The target is a GH16 domain-containing protein from the Hypocreomycetidae, a group of fungi, and the sequence used here may be just one domain of it. Its binding site lay across several strands and their neighboring loops, mixing aromatic, aliphatic and polar side chains.

Target sequence: MYPSKTLAVTALAFGLSTAAATPNLLKRSPPAEEINGTYVVDRQAEFANHVSWNFQSGQLPNWLWPSNYAVGDNSRVFVPENAILRDGYLDLLVNGGQTARPYRSAEIVTVANNIKYASVRTVAILTEPAGVCNGMFFYQSNSQETDIEWLSDASSGSNRGTRWLWLTNQDTNGDGSTHNTVHPPANPTVQEHEYRLDWTEGLVRWFVDGVQVWETTQDVPTAAGPWVWNNWSNGDPQWSVGPPAVDAIFRIRSIEMYYNTA

The binder was a nanobody, which started from this sequence: QVQLVESGGGLVQAGGSLRLSCGASGTTGLFYIMGWYRQASGKQRELVASIVLAGYTNYADSVKGRFTISRDNAKNTVYLQMNSLKPEDTAVYYCKAMLLTTEGPEDYWGQGTQVTVSS

The two are predicted to dock like this:
């Protein structure tokens, strides 16, 4: 009944889930077609610039900056030491067991600060411990922003018992934000998934694992600015809740950007 | 080349108000941090107020409640609203901005604008 060690190892490898062997074409967006120095996404959108980084390198690229500032309401502070290169990831940490604001959190931002239109692909593992928000977004101002956000606390007043993936264009004209919620992909806090945001003139489209999950023409940003990745807590029972009881980590494997500049 | 140009300085009576502006040229991108420093005659240059891209503000204790920093990211401009001015606010006011580059952060300074508060 005991298979040989060679056959048992081979059979055990085949007996394990094949999720890690899933082809990129089934779980990832295709790369843009490169035509004479121009990058074409989905045969519709053209971009002049392309950057890509895999954190298996163990390095932060010179086009990303670890933030060092508190946000305006002093709910949280982004500290460079919480953007941690380890285990082939960029780990964005929110420390567990914090007792006072501002809550120590993590953010990286592009050195490029005049991005206007982009297709941005983040391969990541979302945070499991309750009490944080993971963000992948364009930001110029509070009225010029488009987001993918994960709220890890199901008890958040916004989540209402389900940990949603939040897709948002922030309010541009004082009449409220445009947003939707979708279910996260399977095992979002255990497995890597691709989160993609395509912003073109008058349109935002969101994709998970290469599949479009929403689009809108409302509150679409028209300004130029940087791209941002963060993990934070603000203690707000309507949003992140927290702070988390244990270290809460948003793990980024890779970032790929096709973009234009203003 | 990046240039910062201050405006809005001048002479004002104690208790009055001024609004400083600092506009940037030579870049199309947003500064990561913008701020105001001042230097009174015979003193070291000191931070008055700063504002980061995401809106966090920092103020010197001597100006809290009287001065308000703001930024207009569309115009890449920073403002300092100065209310309830005192003679000790008399100084040259300098705009400072930090731009992120692939070679690291770079600081830029304006040439300064004089603020004089008479008693």
């Amino acid at each position: 009944m005991y298979p040989s060690k060679t056959l048992a190892v081979t059979a055990l490898a085949f007996g394990l889930s094949t999720a890690a062997a899933t082809p990129n074409l089934l779980k990832r967006s295709p790369p843009a077609e490169e035509i004479n120095g121009t990058y074409v996404v989905d045969r519709q959108a053209e971009f002049a610039n392309h950057v890509s980084w895999n954190f298996q390198s163990g390095q932060l690229p010179n086009w990303l900056w670890p933030s060092n500032y508190a946000v305006g309401d002093n709910s949280r502070v982004f500290v460079p030491e919480n953007a941690i290169l380890r285990d082939g990831y960029l780990d964005l940490l929110v420390n567990g067991g914090q007792t006072a604001r501002p809550y120590r959190s993590a953010e990286i931002v592009t050195v490029a600060n005049n991005i206007k239109y982009a297709s941005v692909r983040t391969v990541a593992i979302l945070t499991e411990p309750a009490g944080v928000c993971n963000g992948m977004f364009f930001y110029q101002s509070n009225s010029q922003e488009t987001d993918i956000e994960w709220l890890s606390d199901a008890s958040s007043g916004s989540n209402r018992g389900t940990r949603w993936l939040w897709l948002t264009n922030q309010d541009t004209n004082g009449d409220g934000s445009t947003h939707n919620t979708v279910h996260p992909p399977a095992n979002p806090t255990v497995q890597e998934h691709e989160y993609r945001l395509d912003w073109t003139e008058g349109l935002v489209r969101w994709f998970v694992d290469g599949v479009q999950v929403w689009e809108t023409t409302q509150d679409v940003p028209t300004a130029a600015g940087p791209w941002v990745w963060n993990n934070w807590s603000n203690g707000d029972p309507q949003w992140s809740v927290g702070p988390p009881a244990v270290d809460a980590i948003f793990r980024i494997r890779s970032i790929e950007m096709y973009y234009n500049t203003a | 080349q990046v240039q910062l140009v201050e405006s809005g300085g001048g002479l004002v009576q104690a208790g009055g108000s001024l609004r400083l502006s600092c506009g940037a040229s030579g870049t199309t991108g947003l500064f990561y941090i913008m701020g105001w420093y001042r230097q009174a005659s015979g003193k070291q240059r000191e931070l008055v107020a700063s504002i980061v891209l995401a809106g966090y503000t920092n103020y010197a204790d001597s100006v809290k409640g009287r001065f308000t920093i703001s930024r207009d990211n569309a115009k890449n401009t920073v403002y300092l609203q100065m209310n309830s001015l005192k003679p000790e606010d008399t100084a040259v006011y300098y705009c400072k901005a930090m731009l992120l580059t692939t070679e690291g952060p770079e600081d830029y300074w304006g040439q300064g604008t004089q603020v004089t508060v008479s008693s």

Residues are numbered sequentially along each chain, with no antibody numbering scheme. All structures and outcomes here were computed, with each effect judged by comparing predicted interfaces, and none was measured. Changes were made one at a time to the best design so far, and each result was compared with that design.

The first design made the change T101Y in the nanobody's CDR3, where the threonine only grazed the target's N62 and V111. The calculation strongly disfavored it. The model could no longer place the nanobody reliably, so there were no new contacts to read. A tyrosine ring may have been too bulky for this spot, since a residue that makes little contact does not necessarily have room to grow.

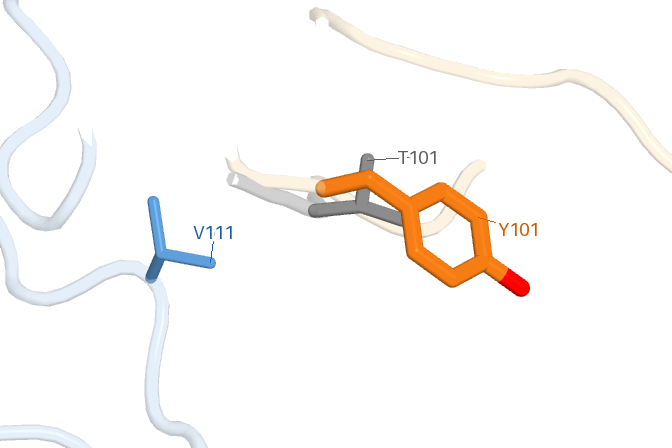
T101Y laid onto the earlier pose near the target's V111, with the old side chain in gray, the new one in orange and target residues in blue. In every panel, a dashed line is a polar contact in that particular model; the text goes by what most predictions agree on, which may be fewer bonds.

Next came Y56S in CDR2, at a tyrosine that lay against the target's A70, V71 and G72. Predicted binding was much weaker, and the binding mode became uncertain. Serine keeps a hydroxyl but gives up the ring, which suggests that the broad aromatic surface was what suited this stretch of the target.

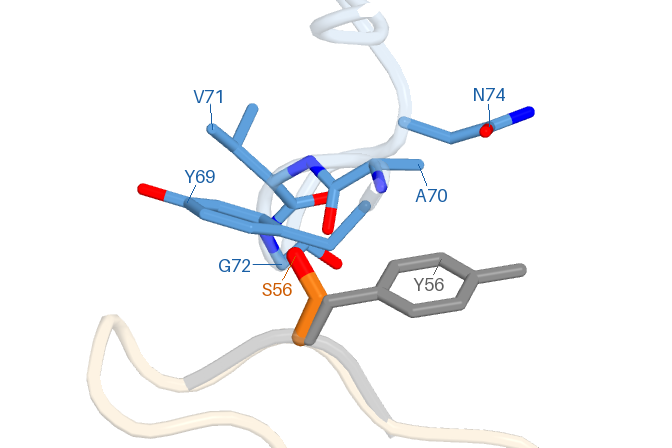
Y56S laid onto the earlier pose, with the target's Y69, A70, V71, G72 and N74.

T102S removed a methyl group from a CDR3 threonine that rested on the target's N62. This design came out behind in the prediction and had no dependable pose. The contacts did not explain why so small a change mattered in this background.

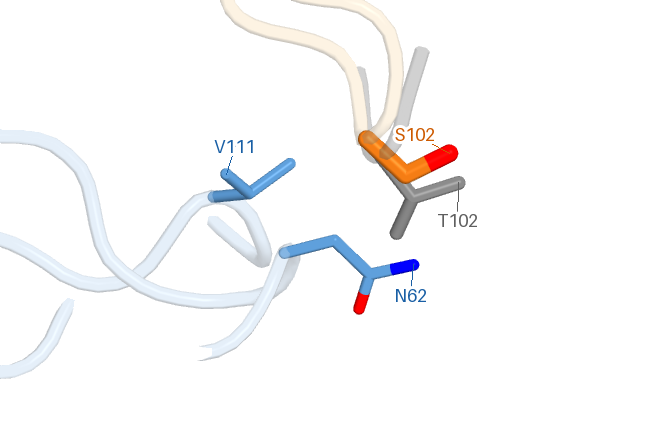
T102S beside the target's N62 and V111.

Further along CDR3, P105N replaced a proline that sat against the target's W65. The predicted effect was strongly negative, with no trustworthy arrangement of the two proteins. Proline rings stack well on tryptophan and also stiffen a loop, so a polar, more flexible asparagine probably gave up both advantages.

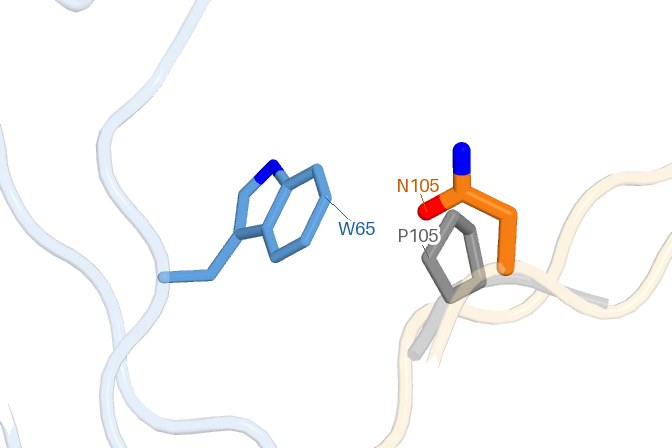
P105N laid onto the earlier pose, next to the target's W65.

In CDR1, Y32N changed a tyrosine that hydrogen-bonded to the backbone of the target's N68 and leaned on its Y69. The design fell far behind in the prediction, and its placement was unreliable. Asparagine can form hydrogen bonds too, but it was likely too short to reach the same partner, and it had no ring to set against Y69.

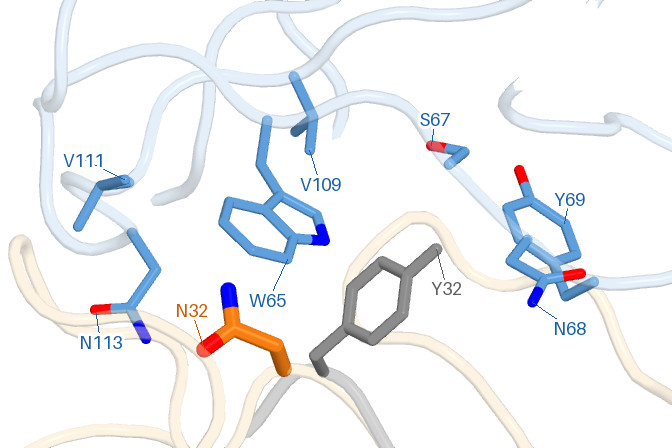
Y32N among the target's W65, S67, N68, Y69, V109, V111 and N113.

A54L enlarged a CDR2 alanine that touched the target's Y69. The calculation favored it, and it became the best design so far. The leucine kept the contact with Y69, reached the target's Y139 as well, and formed a backbone hydrogen bond with that residue. A medium-sized hydrophobic side chain seemed to fill space between the tyrosines that alanine had left open.

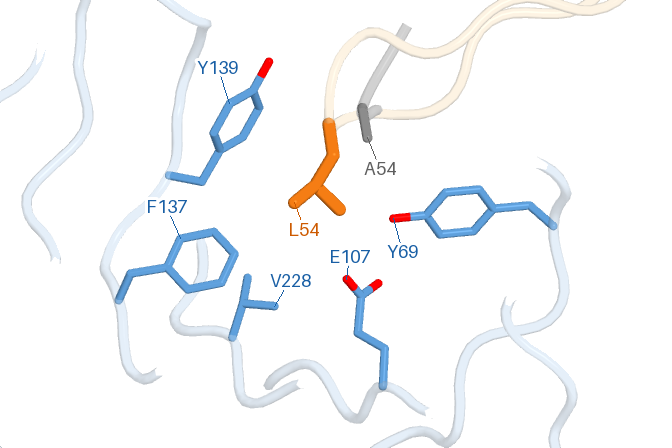
A54L with the target's Y69, E107, F137, Y139 and V228.

With A54L carried forward, L54G removed the side chain that now spanned the target's Y69 and Y139. Predicted binding dropped sharply, and the model settled on no convincing pose. Glycine offers even less nonpolar surface than alanine and loosens the backbone, and either effect could have undermined the fit of CDR2.

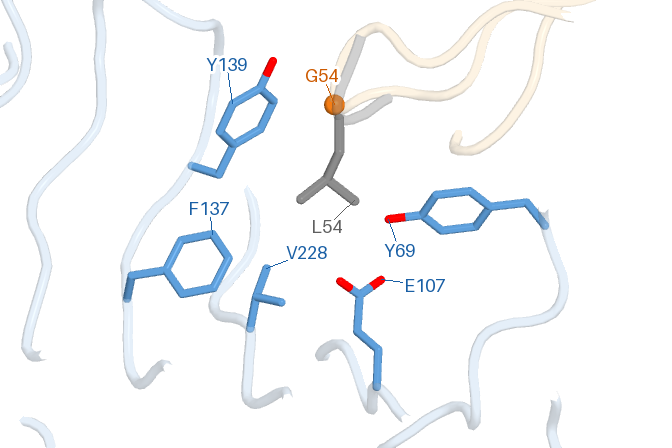
L54G laid onto the earlier pose, with the target's Y69, F137 and Y139 among the surrounding residues.

One position earlier, L53F altered a leucine in contact with the target's P226. It came out ahead in the prediction and joined A54L in the best design so far. The phenylalanine touched the target's V109, Y139 and V228 in addition to P226, although the nanobody's Y32 lost contact with Y69 and its Y56 lost a hydrogen bond to the target's R76. At this stage, wider coverage of a hydrophobic patch apparently outweighed those losses.

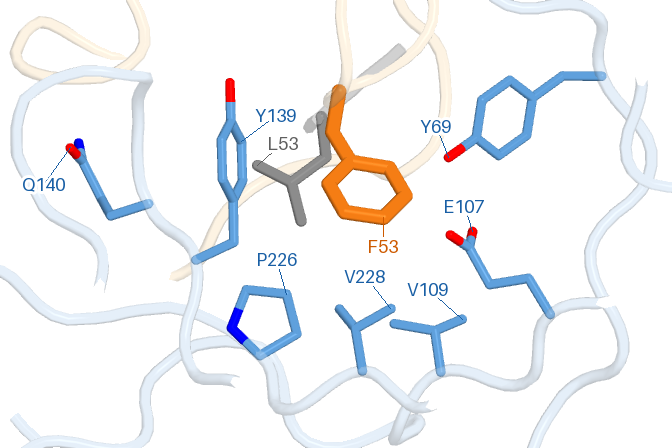
L53F facing the target's V109, Y139, P226 and V228.

T102L put a larger, nonpolar side chain in place of the CDR3 threonine resting on the target's N62. The prediction was essentially unchanged, and the change was not kept. The leucine added contacts with the target's W63 and V111, and the nanobody's Y32 met Y69 again. Touching more of the target therefore did not guarantee a better predicted interface.

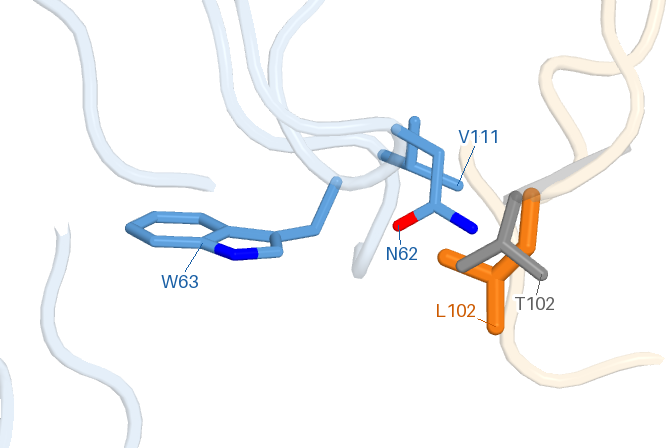
T102L with the target's N62, W63 and V111.

L54W swapped the CDR2 leucine between the target's Y69 and Y139 for tryptophan. This was heavily disfavored by the calculation. The tryptophan touched both tyrosines and the target's F137, and even hydrogen-bonded to Y69, but the nanobody's framework residue N73 lost its hydrogen bond to the backbone of the target's Q140. The large ring may have fitted only by nudging the rest of the nanobody out of position. Together with alanine and glycine, it pointed to an ideal size near that of leucine.

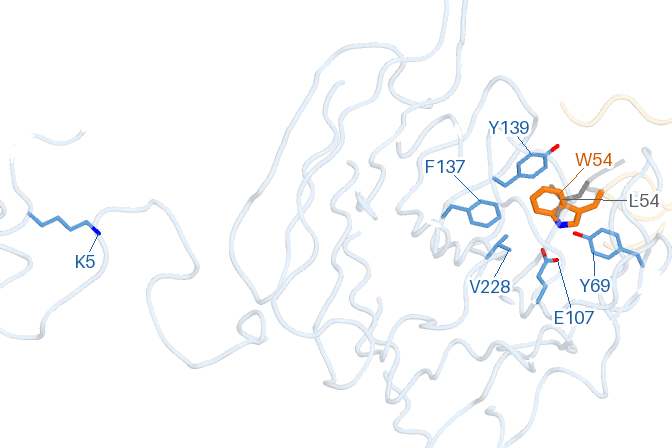
L54W with the target's Y69, F137 and Y139 and their neighbors.

G55D added an acidic side chain at a CDR2 glycine that had no consistent contact with the target. Predicted binding was stronger, making A54L/L53F/G55D the best design so far. The aspartate hydrogen-bonded to the target's Y139. The nanobody's Y56 also regained its bond to R76, and its framework residue R71 formed one to the backbone of Q140, while its F53 slipped out of contact with Y139. A carboxylate is a good partner for a tyrosine hydroxyl, and the added polar links plausibly steadied this side of the interface.

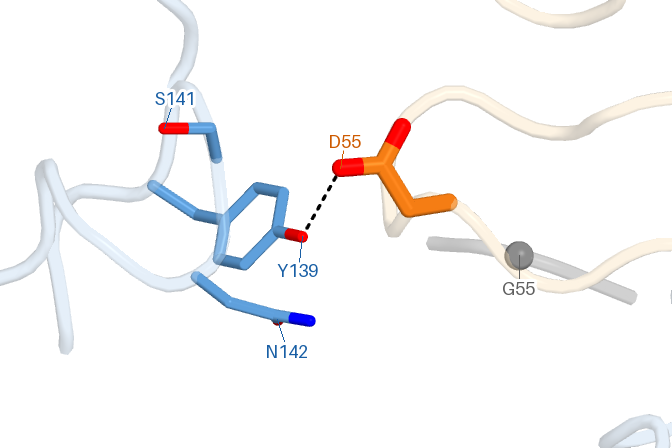
G55D near the target's Y139, S141 and N142.

T102S was then tried in this new background, where the threonine still rested on the target's N62. This time the predicted effect was neutral, and threonine was retained. Serine held the same contact with N62. Perhaps the revised CDR2 made the complex less sensitive to a small loss in CDR3, though the contacts did not establish that.

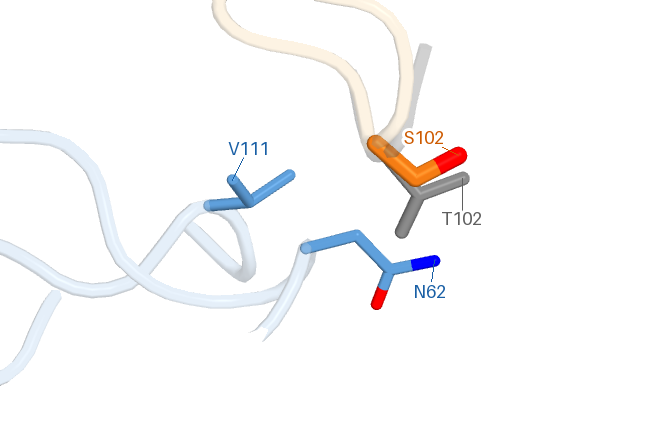
T102S in the A54L/L53F/G55D background, beside the target's N62 and V111.

F53G stripped away the CDR2 ring that covered the target's V109, P226 and V228. The predicted effect was large and negative, and the nanobody's position became doubtful. The likely cause was that the hydrophobic patch had lost its partner, possibly compounded by a more flexible loop.

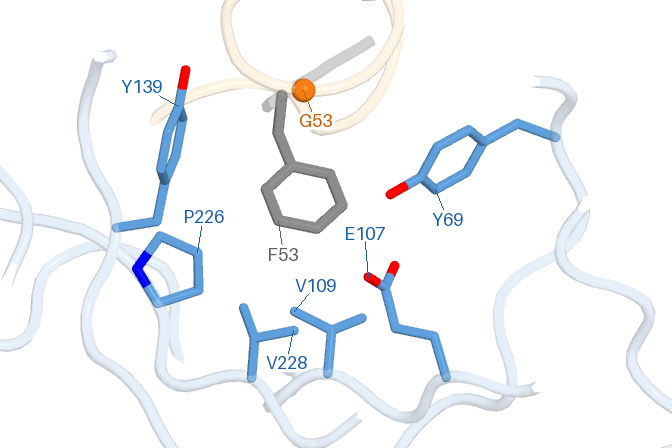
F53G laid onto the earlier pose, with the target's V109, Y139, P226 and V228.

Y56F deleted the hydroxyl from a tyrosine that by now lay against the target's Y69 and V71 and hydrogen-bonded to its R76. The design came out level in the prediction and was not adopted. Phenylalanine kept the ring contacts but could not bond to R76. Elsewhere, the nanobody's R71 lost its bond to Q140, and its N58 gained one to the backbone of the target's A70. Set beside Y56S, this suggested that the ring mattered much more than the hydroxyl.

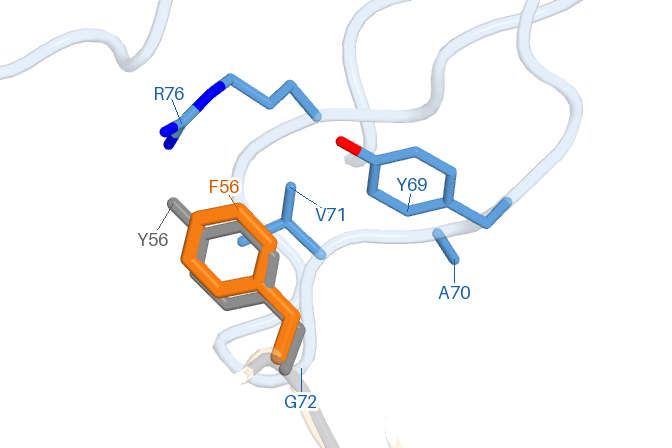
Y56F with the target's Y69, A70, V71, G72 and R76.

V52W introduced a large aromatic residue at a CDR2 valine that touched the target's Y69. Predicted binding was weaker. The tryptophan still contacted only Y69, and the nanobody's F53 regained Y139, but its Y32 came away from W65, its Y56 came away from Y69, and its D55 lost the hydrogen bond to Y139. The extra bulk seemed to crowd neighbors that were already well placed.

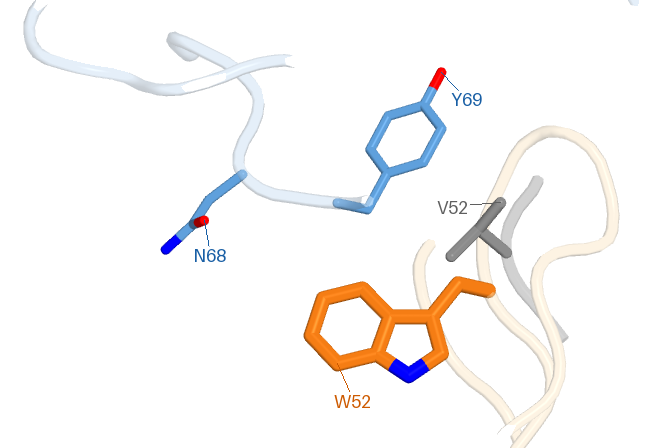
V52W beside the target's N68 and Y69.

F53L restored the original leucine in place of the ring on the target's V109, P226 and V228. The calculation showed no real preference, so phenylalanine stayed. The leucine touched V109 and Y69 and made a backbone hydrogen bond with Y69, while the nanobody's Y56 lost contact with Y69 and its R71 lost the bond to Q140. Phenylalanine's earlier advantage thus appeared to depend on context, and with D55 present either hydrophobic residue served.

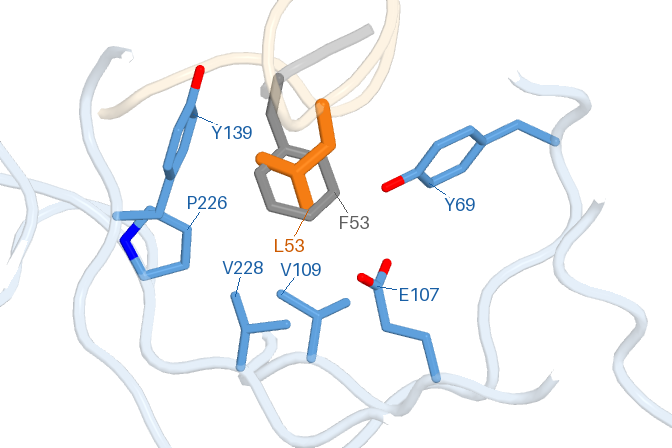
F53L with the target's Y69, V109, Y139, P226 and V228.

The best design overall was A54L/L53F/G55D, with all three changes side by side in CDR2. It came out far ahead of the starting nanobody in the prediction, and its interface was modelled with confidence.

Final sequence: QVQLVESGGGLVQAGGSLRLSCGASGTTGLFYIMGWYRQASGKQRELVASIVFLDYTNYADSVKGRFTISRDNAKNTVYLQMNSLKPEDTAVYYCKAMLLTTEGPEDYWGQGTQVTVSS

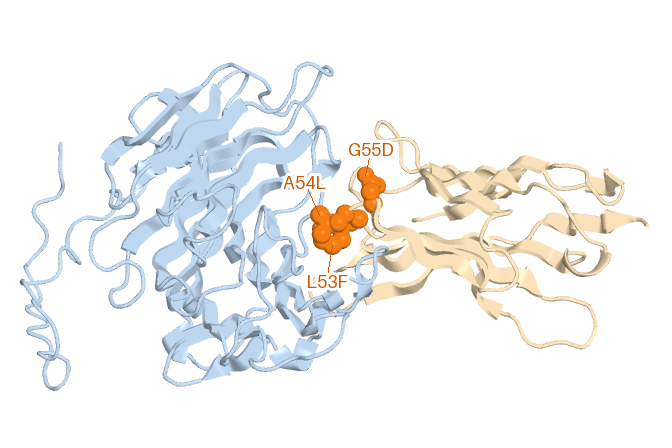
The whole final complex, with the target in pale blue, the nanobody in pale orange and the changed side chains as orange spheres.

For this target, the predictions favored a CDR2 with hydrophobic side chains of well-matched size. Position 52 did better with valine than tryptophan against the target's Y69. Position 53 needed a substantial nonpolar residue, phenylalanine or leucine, near the target's V109 and P226. Position 54 preferred leucine next to the target's Y139, with aspartate at 55 to hydrogen-bond to that same tyrosine. Position 56 needed an aromatic ring against the target's Y69 and V71, and its hydroxyl was optional.

Outside CDR2, the predictions favored keeping the nanobody's Y32, which touched the target's W65, Y69 and V109 and bonded to the backbone of N68, and keeping its P105 on W65. Position 102 accepted leucine or serine once CDR2 had been revised, without gaining from either. The nanobody's L30 on the target's N113 and Q140, its L100 on W65 and V111, and its framework residues R71 and N73 on Q140 also formed part of the interface, but were never varied. The changes to avoid, according to the calculation, were glycine at 53 or 54, small polar residues in place of the rings at 32, 56 and 105, and bulky aromatics at 52, 54 and 101.